# Tuning a minibinder against HypA

The target was the hydrogenase maturation factor HypA from a Planctomycetales bacterium, and the binder was a helical protein of 85 residues.

Target sequence: MHELSIATRVVEIAAEAARDANATKVTAITLRIGVLSAVQEGALQWAFRVAAEGSLLEGAVLRVVQVPLTIFCSVCGETVEPVSVQELACPCCGALSGDVRTGQEMEVDTLTIVDDTDEA

Starting binder: SPLPGLTIPQKRDVAAVHLRALARESVEGGRDRVEDAMPAANRLIDRMLREFGITDPGLAAQLAGEFTDVFKYLFNKFLAEKRAQ

Predicted complex (target, then binder):
């Protein structure tokens, strides 16, 4: 299960970052997931709940931000959204590009934590 | 039974409870290979899909695959924890 592998890695990364910040709990996490990652969000949400059990992330809200596909067009000199995910062509000039600038992300964006020094 | 009326996310969460219990019982009962636990896991998965009222073959196949993968994940996790004791 692709989503379970992602969830496991994300929990490991986030738990380490939270420990380094002296967190006692993580309440929310935001992931940036590129459209090319082919992630089913419902399956990812469930896989995250399973992987987070017994960790600092147990019960945390998972927020998923989908990142659109973009390519750099060397003819136009600009980053553009291609005509489709199946054809990586500049919509302005029709030139094909293999220079993908966004759409492959699989990364932790933000964590919301609670620590022992939570102020009154 | 309220199980057929649950949403898919709720059915997944109910399934995780049972998959976890079976995985833990299998490891604590002395199984050390996930393949040997799979007949029991497959029977549990088939029963849960029936009790959830999942009749669409595509959805049933998708959920069966997900439940199988989560069971294997949990089994291997509990086996590693037992071996670390």
């Amino acid at each position: 299960m692709h989503e379970l592998s992602i969830a496991t890695r994300v929990v490991e990364i986030a738990a380490e970052a939270a420990r380094d910040a002296n967190a006692t709990k993580v309440t929310a996490i935001t992931l940036r997931i590129g459209v090319l990652s082919a992630v089913q969000e419902g399956a990812l949400q469930w896989a995250f709940r399973v992987a987070a059990e017994g960790s600092l992330l147990e019960g945390a809200v998972l927020r998923v931000v989908q990142v659109p596909l973009t390519i750099f067009c060397s003819v136009c000199g600009e980053t553009v959204e291609p005509v489709s995910v199946q054809e990586l062509a500049c919509p302005c000039c029709g030139a094909l590009s293999g220079d993908v600038r966004t759409g492959q992300e699989m990364e932790v964006d933000t964590l919301t934590i609670v620590d022992d020094t939570d102020e009154a | 039974s309220p199980l057929p009326g649950l949403t898919i996310p709720q059915k997944r969460d109910v399934a995780a409870v049972h998959l976890r219990a079976l995985a833990r019982e299998s490891v604590e009962g002395g199984r050390d290979r996930v393949e040997d636990a799979m007949p029991a896991a497959n029977r549990l998965i088939d029963r849960m899909l029936r009790e959830f009222g999942i009749t669409d073959p595509g959805l049933a196949a998708q959920l069966a695959g997900e439940f199988t993968d989560v069971f294997k994940y949990l089994f291997n996790k509990f086996l590693a924890e037992k071996r670390a004791q």

Every structure here, and every gain, loss or tie, was computed rather than measured.

The site was a largely helical patch around target W46, which met binder R12 and A16 from helix 1 and E66, F67 and V70 from helix 3. Helix 3 also covered target M1, L4 and V50. Beside this nonpolar surface, binder D13 and R20 in helix 1 formed salt bridges with target R49 and E53, respectively.

Each mutant was built from and compared with the reference, the best design up to that point. Residues below belong to the binder unless assigned to the target.

## Mutant 1: D69M+L74V

D69M+L74V ranked far lower than the starting design. D69 had rested against target M1 and hydrogen-bonded to its backbone, while L74 only grazed target V50. The mutant could not be placed reliably on HypA, leaving no new contacts to explain the drop.

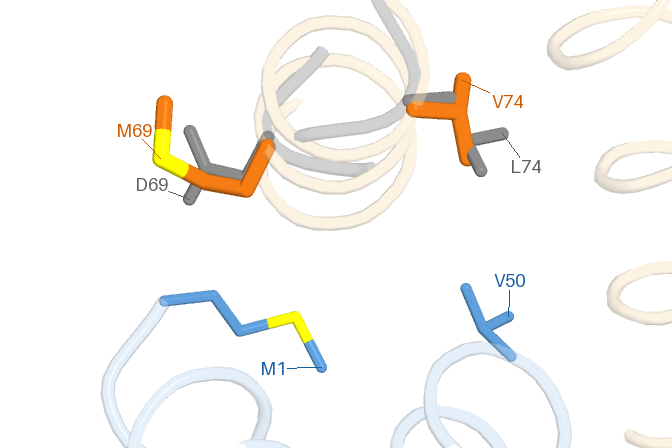
D69M and L74V near target M1 and V50, with old side chains in gray, new ones in orange and target residues in blue. Only one of the repeated predictions is pictured each time, with dashes for its possible hydrogen bonds; the text goes by what most predictions agree on, which may be fewer bonds.

## Mutant 2: D13E+R20E

With D13E+R20E, predicted affinity decreased sharply. E13 kept the salt bridge to target R49, but E20 put a negative charge beside target E53, formerly the partner of R20. Turning attraction into repulsion was the likelier cause, although the edits were not separated.

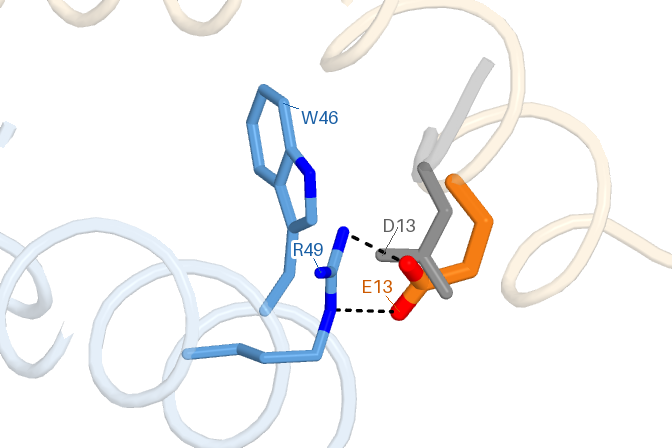
D13E beside target W46 and R49.

## Mutant 3: D69Q+L74G

D69Q+L74G was far inferior by the score. No dependable binding mode emerged to show whether glutamine could replace aspartate against target M1. Glycine tends to loosen helices, so G74 may have unsettled helix 3.

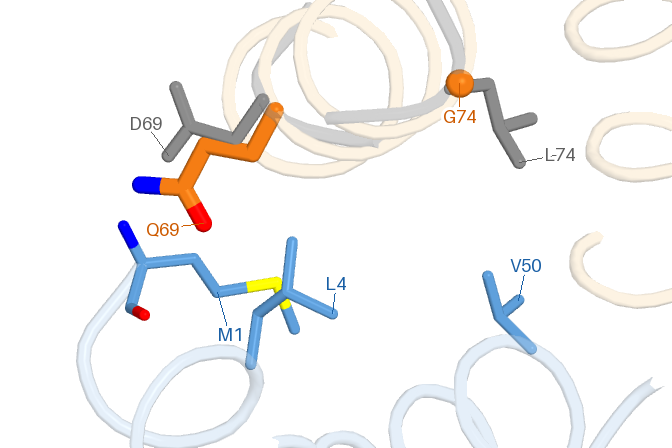
D69Q and L74G overlaid on the reference pose, with target M1, L4 and V50.

## Mutant 4: E66D+Y73W

E66D+Y73W was predicted to stabilize the complex and became the reference. The shorter D66 stayed against target M1 but no longer reached target W46. W73 retained the tyrosine's contacts with target L4 and V50, extended to target A51 and hydrogen-bonded to target T8. The larger ring plausibly covered this patch more fully, though either edit could have supplied the gain.

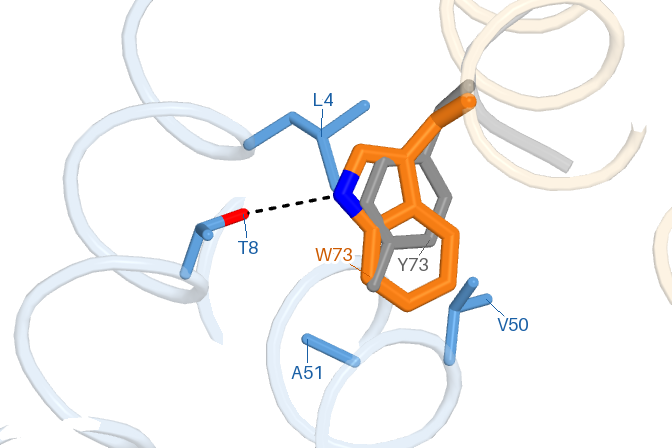
Y73W among target L4, T8, V50 and A51.

## Mutant 5: D13R+K77N

D13R+K77N ranked far below the new reference. Its placement was uncertain, but arginine replaced the acid that had paired with target R49, probably bringing like charges together. K77, on helix 3, had only brushed target E53.

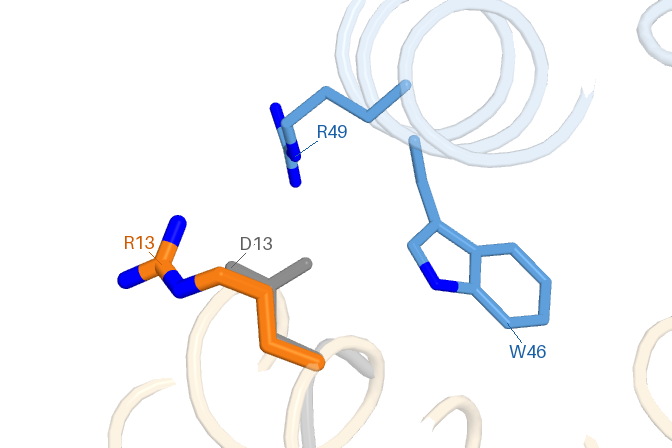
D13R superimposed on the reference pose, near target W46 and R49.

## Mutant 6: A16Y+D66V

A16Y+D66V brought a large decrease in predicted affinity. A16 had nestled against target W46, and D66 against target M1. Tyrosine may have been too bulky for the alanine's space, but there was no trustworthy model of the complex to confirm it.

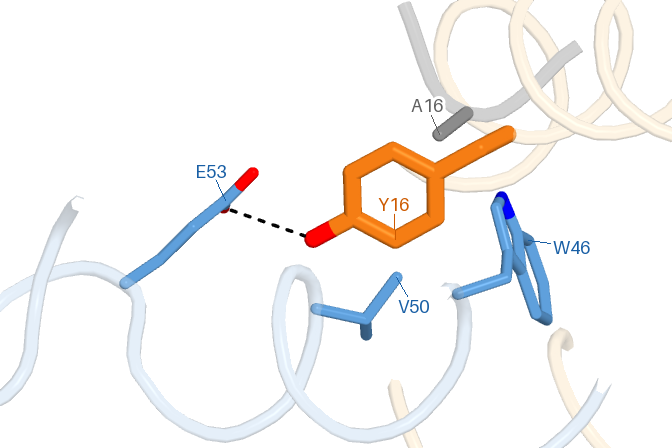
A16Y with target W46, V50 and E53.

## Mutant 7: D66E+D69F

D66E+D69F was predicted to destabilize the complex strongly. E66 regained contact with target W46, and F69 lay against target M1 and L4 but gave up the hydrogen bond to the target backbone. The extra packing did not pay off, perhaps because a rigid ring fitted poorly beside the target's N-terminus.

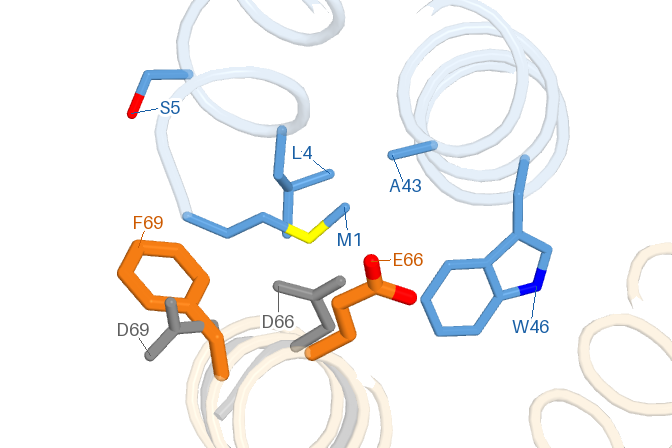
D69F and D66E facing target M1, L4, S5, A43 and W46.

## Mutant 8: L74E+K77F

By the score, L74E+K77F was much inferior. The old side chains had only skimmed target V50 and E53, and the new ones could not be located with confidence. A charge near nonpolar target V50 may have been costly, but the contacts did not settle the cause.

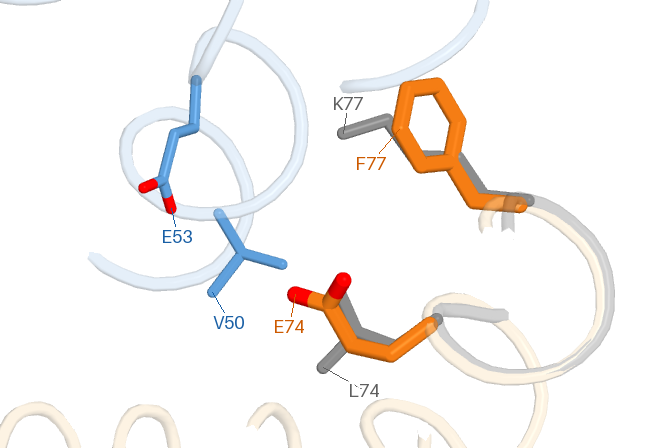
K77F and L74E mapped onto the reference pose, with target V50 and E53.

## Mutant 9: P4R+A21E

Predicted affinity increased with P4R+A21E, and both edits were carried forward. Neither position 4, in a loop, nor position 21, in helix 1, touched HypA consistently before or after. The contacts therefore offered no explanation; an effect on the binder's own fold or charge distribution was possible.

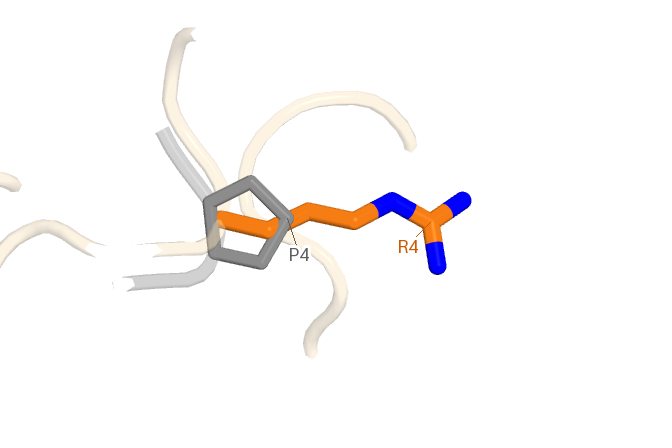
P4R, with no target residue close enough to draw.

## Mutant 10: G5N+S26V

G5N+S26V ranked about level with the reference, which stayed in place. Loop position 5 and helix 1 position 26 made no lasting contact with HypA in either design, consistent with a neutral result.

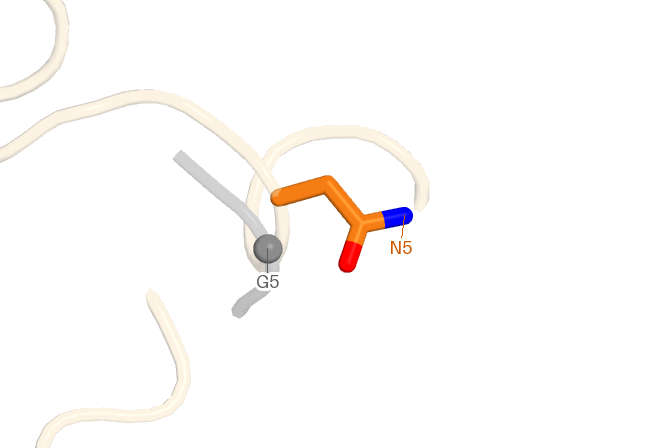
G5N, with no target residue within drawing range.

## Mutant 11: A16V+W73T

A16V+W73T ranked much lower. V16 kept the contact with target W46 and added target V50, but T73 scarcely reached target L4 and V50 and lost target A51 and T8. Other contacts shifted too: D66, L74 and K77 gained some, R12 and R20 lost some packing, and Q62 lost a hydrogen bond to target Q40. Removing the aromatic ring was a plausible cause, though the bulkier V16 may have contributed.

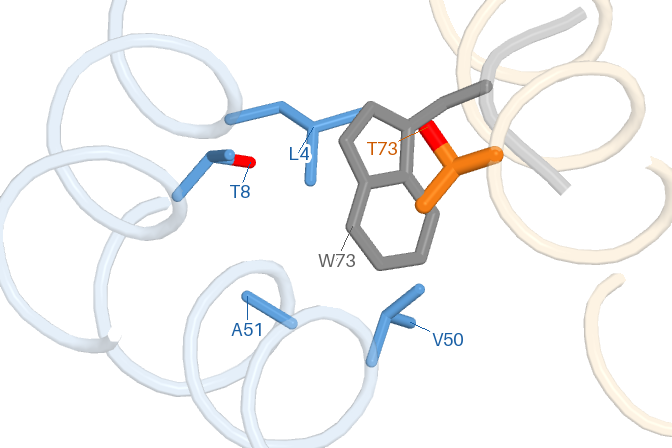
W73T opposite target L4, T8, V50 and A51.

## Mutant 12: D66N+F67S

D66N+F67S was predicted to destabilize the complex. N66 met target M1 as aspartate had, whereas S67 kept little of the phenylalanine's contact with target W46. R12 also traded its packing against target A43 for a hydrogen bond to the backbone of target G42. The lost aromatic contact seemed the most likely cost.

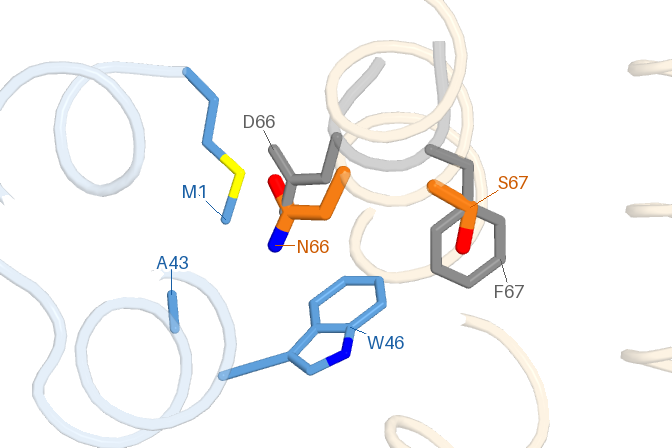
D66N and F67S near target M1, A43 and W46.

## Mutant 13: D13A+R20Q

Predicted affinity decreased steeply for D13A+R20Q. Neutral side chains replaced the charged partners of target R49 and E53, and the binder found no well-defined position. This suggested that at least one of the salt bridges helped anchor helix 1.

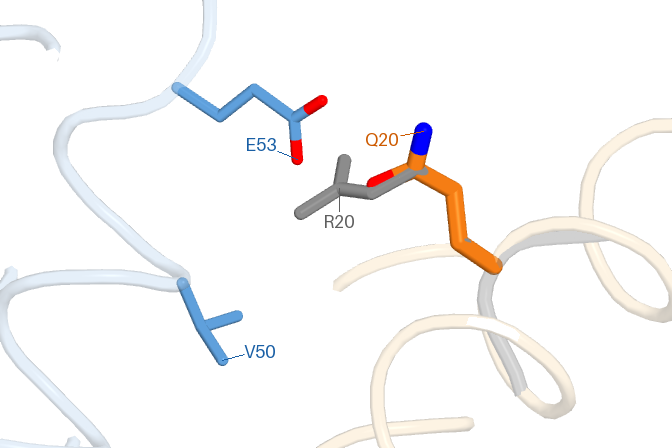
R20Q overlaid on the reference pose, beside target V50 and E53.

## Mutant 14: D69A+W73Y

D69A+W73Y was superior by the score and took over as the reference. A69 still touched target M1, without the backbone hydrogen bond. The restored Y73 covered target L4, V50 and A51 but lacked the bond to target T8, while K77 gained a hydrogen bond to the backbone of target E53. Neither lost bond was therefore indispensable. Alanine is small and favors helices, which may have suited position 69, but its effect was not isolated.

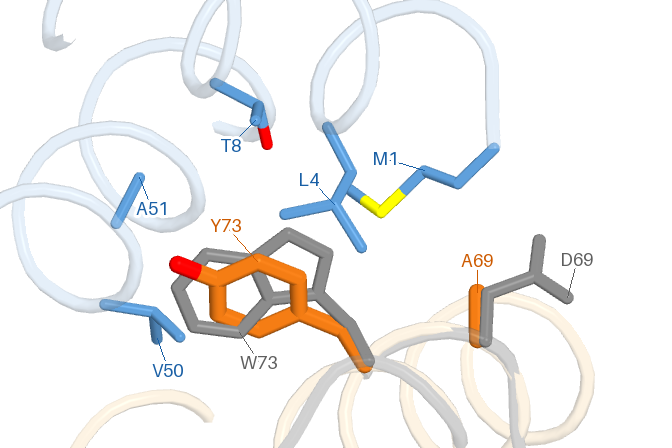
W73Y and D69A with target M1, L4, T8, V50 and A51.

## Mutant 15: R12I+V70M

R12I+V70M was predicted to destabilize the complex severely. R12 had lain against target A43 and W46, with a backbone hydrogen bond to the latter, and V70 had spanned target W46 and V50. Either replacement could have spoiled this central fit, but the modelled complex was too uncertain to tell.

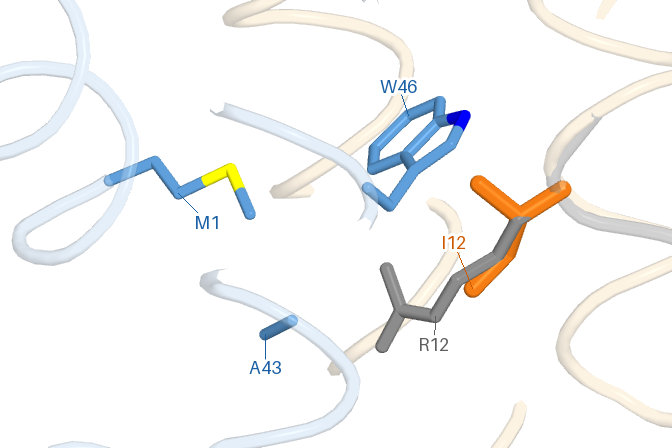
R12I placed on the reference pose, with target M1, A43 and W46.

## Mutant 16: D13N+A16V

D13N+A16V fell far below the reference in rank. The salt bridge to target R49 became a hydrogen bond from neutral N13, while V16 still contacted target W46. Losing the charge may have mattered, but A16V had also appeared in mutant 11, so valine remained a suspect.

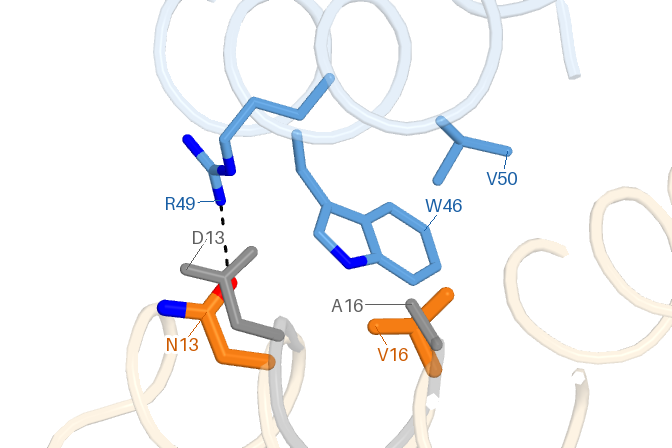
D13N and A16V alongside target W46, R49 and V50.

## Mutant 17: R20Y+K77V

For R20Y+K77V, predicted affinity decreased greatly. Both original residues had held target E53, R20 through its charge and K77 through its backbone. No convincing arrangement was found for the mutant, but tyrosine and valine were unlikely to reproduce that grip.

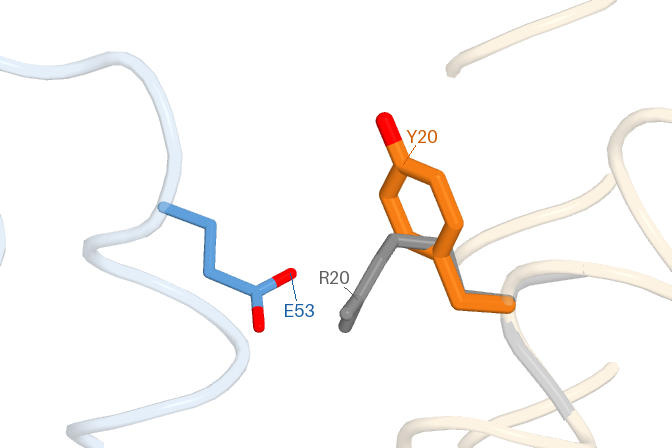
R20Y superimposed on the reference pose, near target E53.

## Mutant 18: D13E+D66I

D13E+D66I proved far inferior by the score. D13 had paired with target R49 and D66 had touched target M1; the contacts of their replacements could not be resolved. Together with mutant 2, this hinted that length mattered at position 13, though D13E was never tested alone.

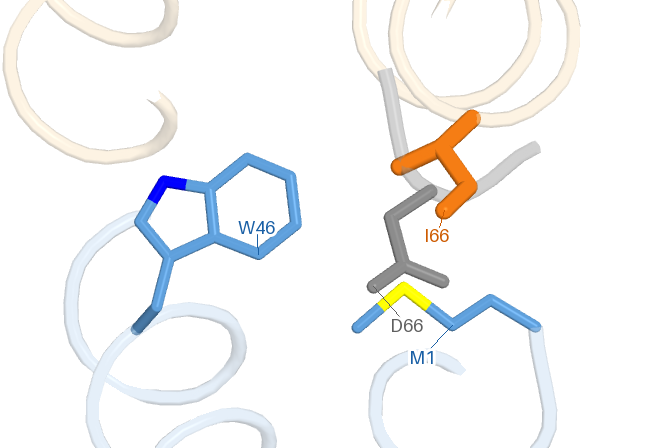
D66I beside target M1 and W46.

## What HypA wants from a binder

The best design was mutant 14, which ranked far higher than the start and differed from it by P4R+A21E+E66D+D69A.

Final binder: SPLRGLTIPQKRDVAAVHLRELARESVEGGRDRVEDAMPAANRLIDRMLREFGITDPGLAAQLAGDFTAVFKYLFNKFLAEKRAQ

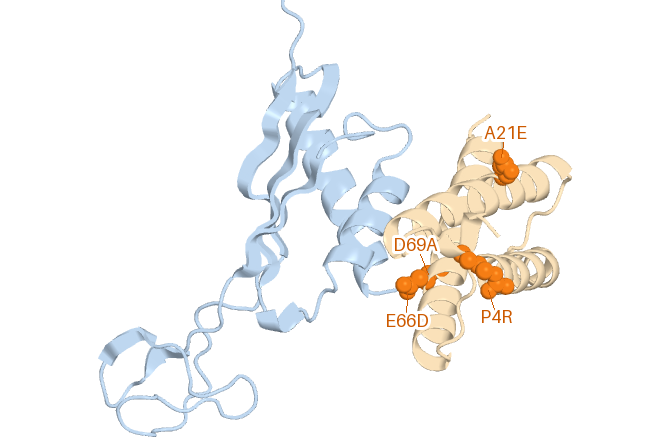
The final complex, with the target in pale blue, the binder in pale orange and side chains that differ from the start as orange spheres.

The predictions favored close packing around target W46, supplied by the long side chain of R12, a small A16, an aromatic F67 and a compact V70. They also favored an aromatic ring at position 73 over target L4, V50 and A51, where both tyrosine and tryptophan appeared in improved designs. Against target M1, the best combination used the short D66 and A69.

Around that core, the preferred design matched the target's charges, with D13 opposite target R49 and R20 opposite target E53. Polar Q62 and K77 added hydrogen bonds to target Q40 and the backbone of target E53. R4 and E21 accompanied a gain without steady target contacts.

The predictions disfavored mutants that neutralized or reversed the salt-bridging charges, enlarged position 16, put long or bulky side chains at 69, removed the rings at 67 or 73, or replaced L74. Because the edits came in pairs, each of these single-position preferences remains an inference.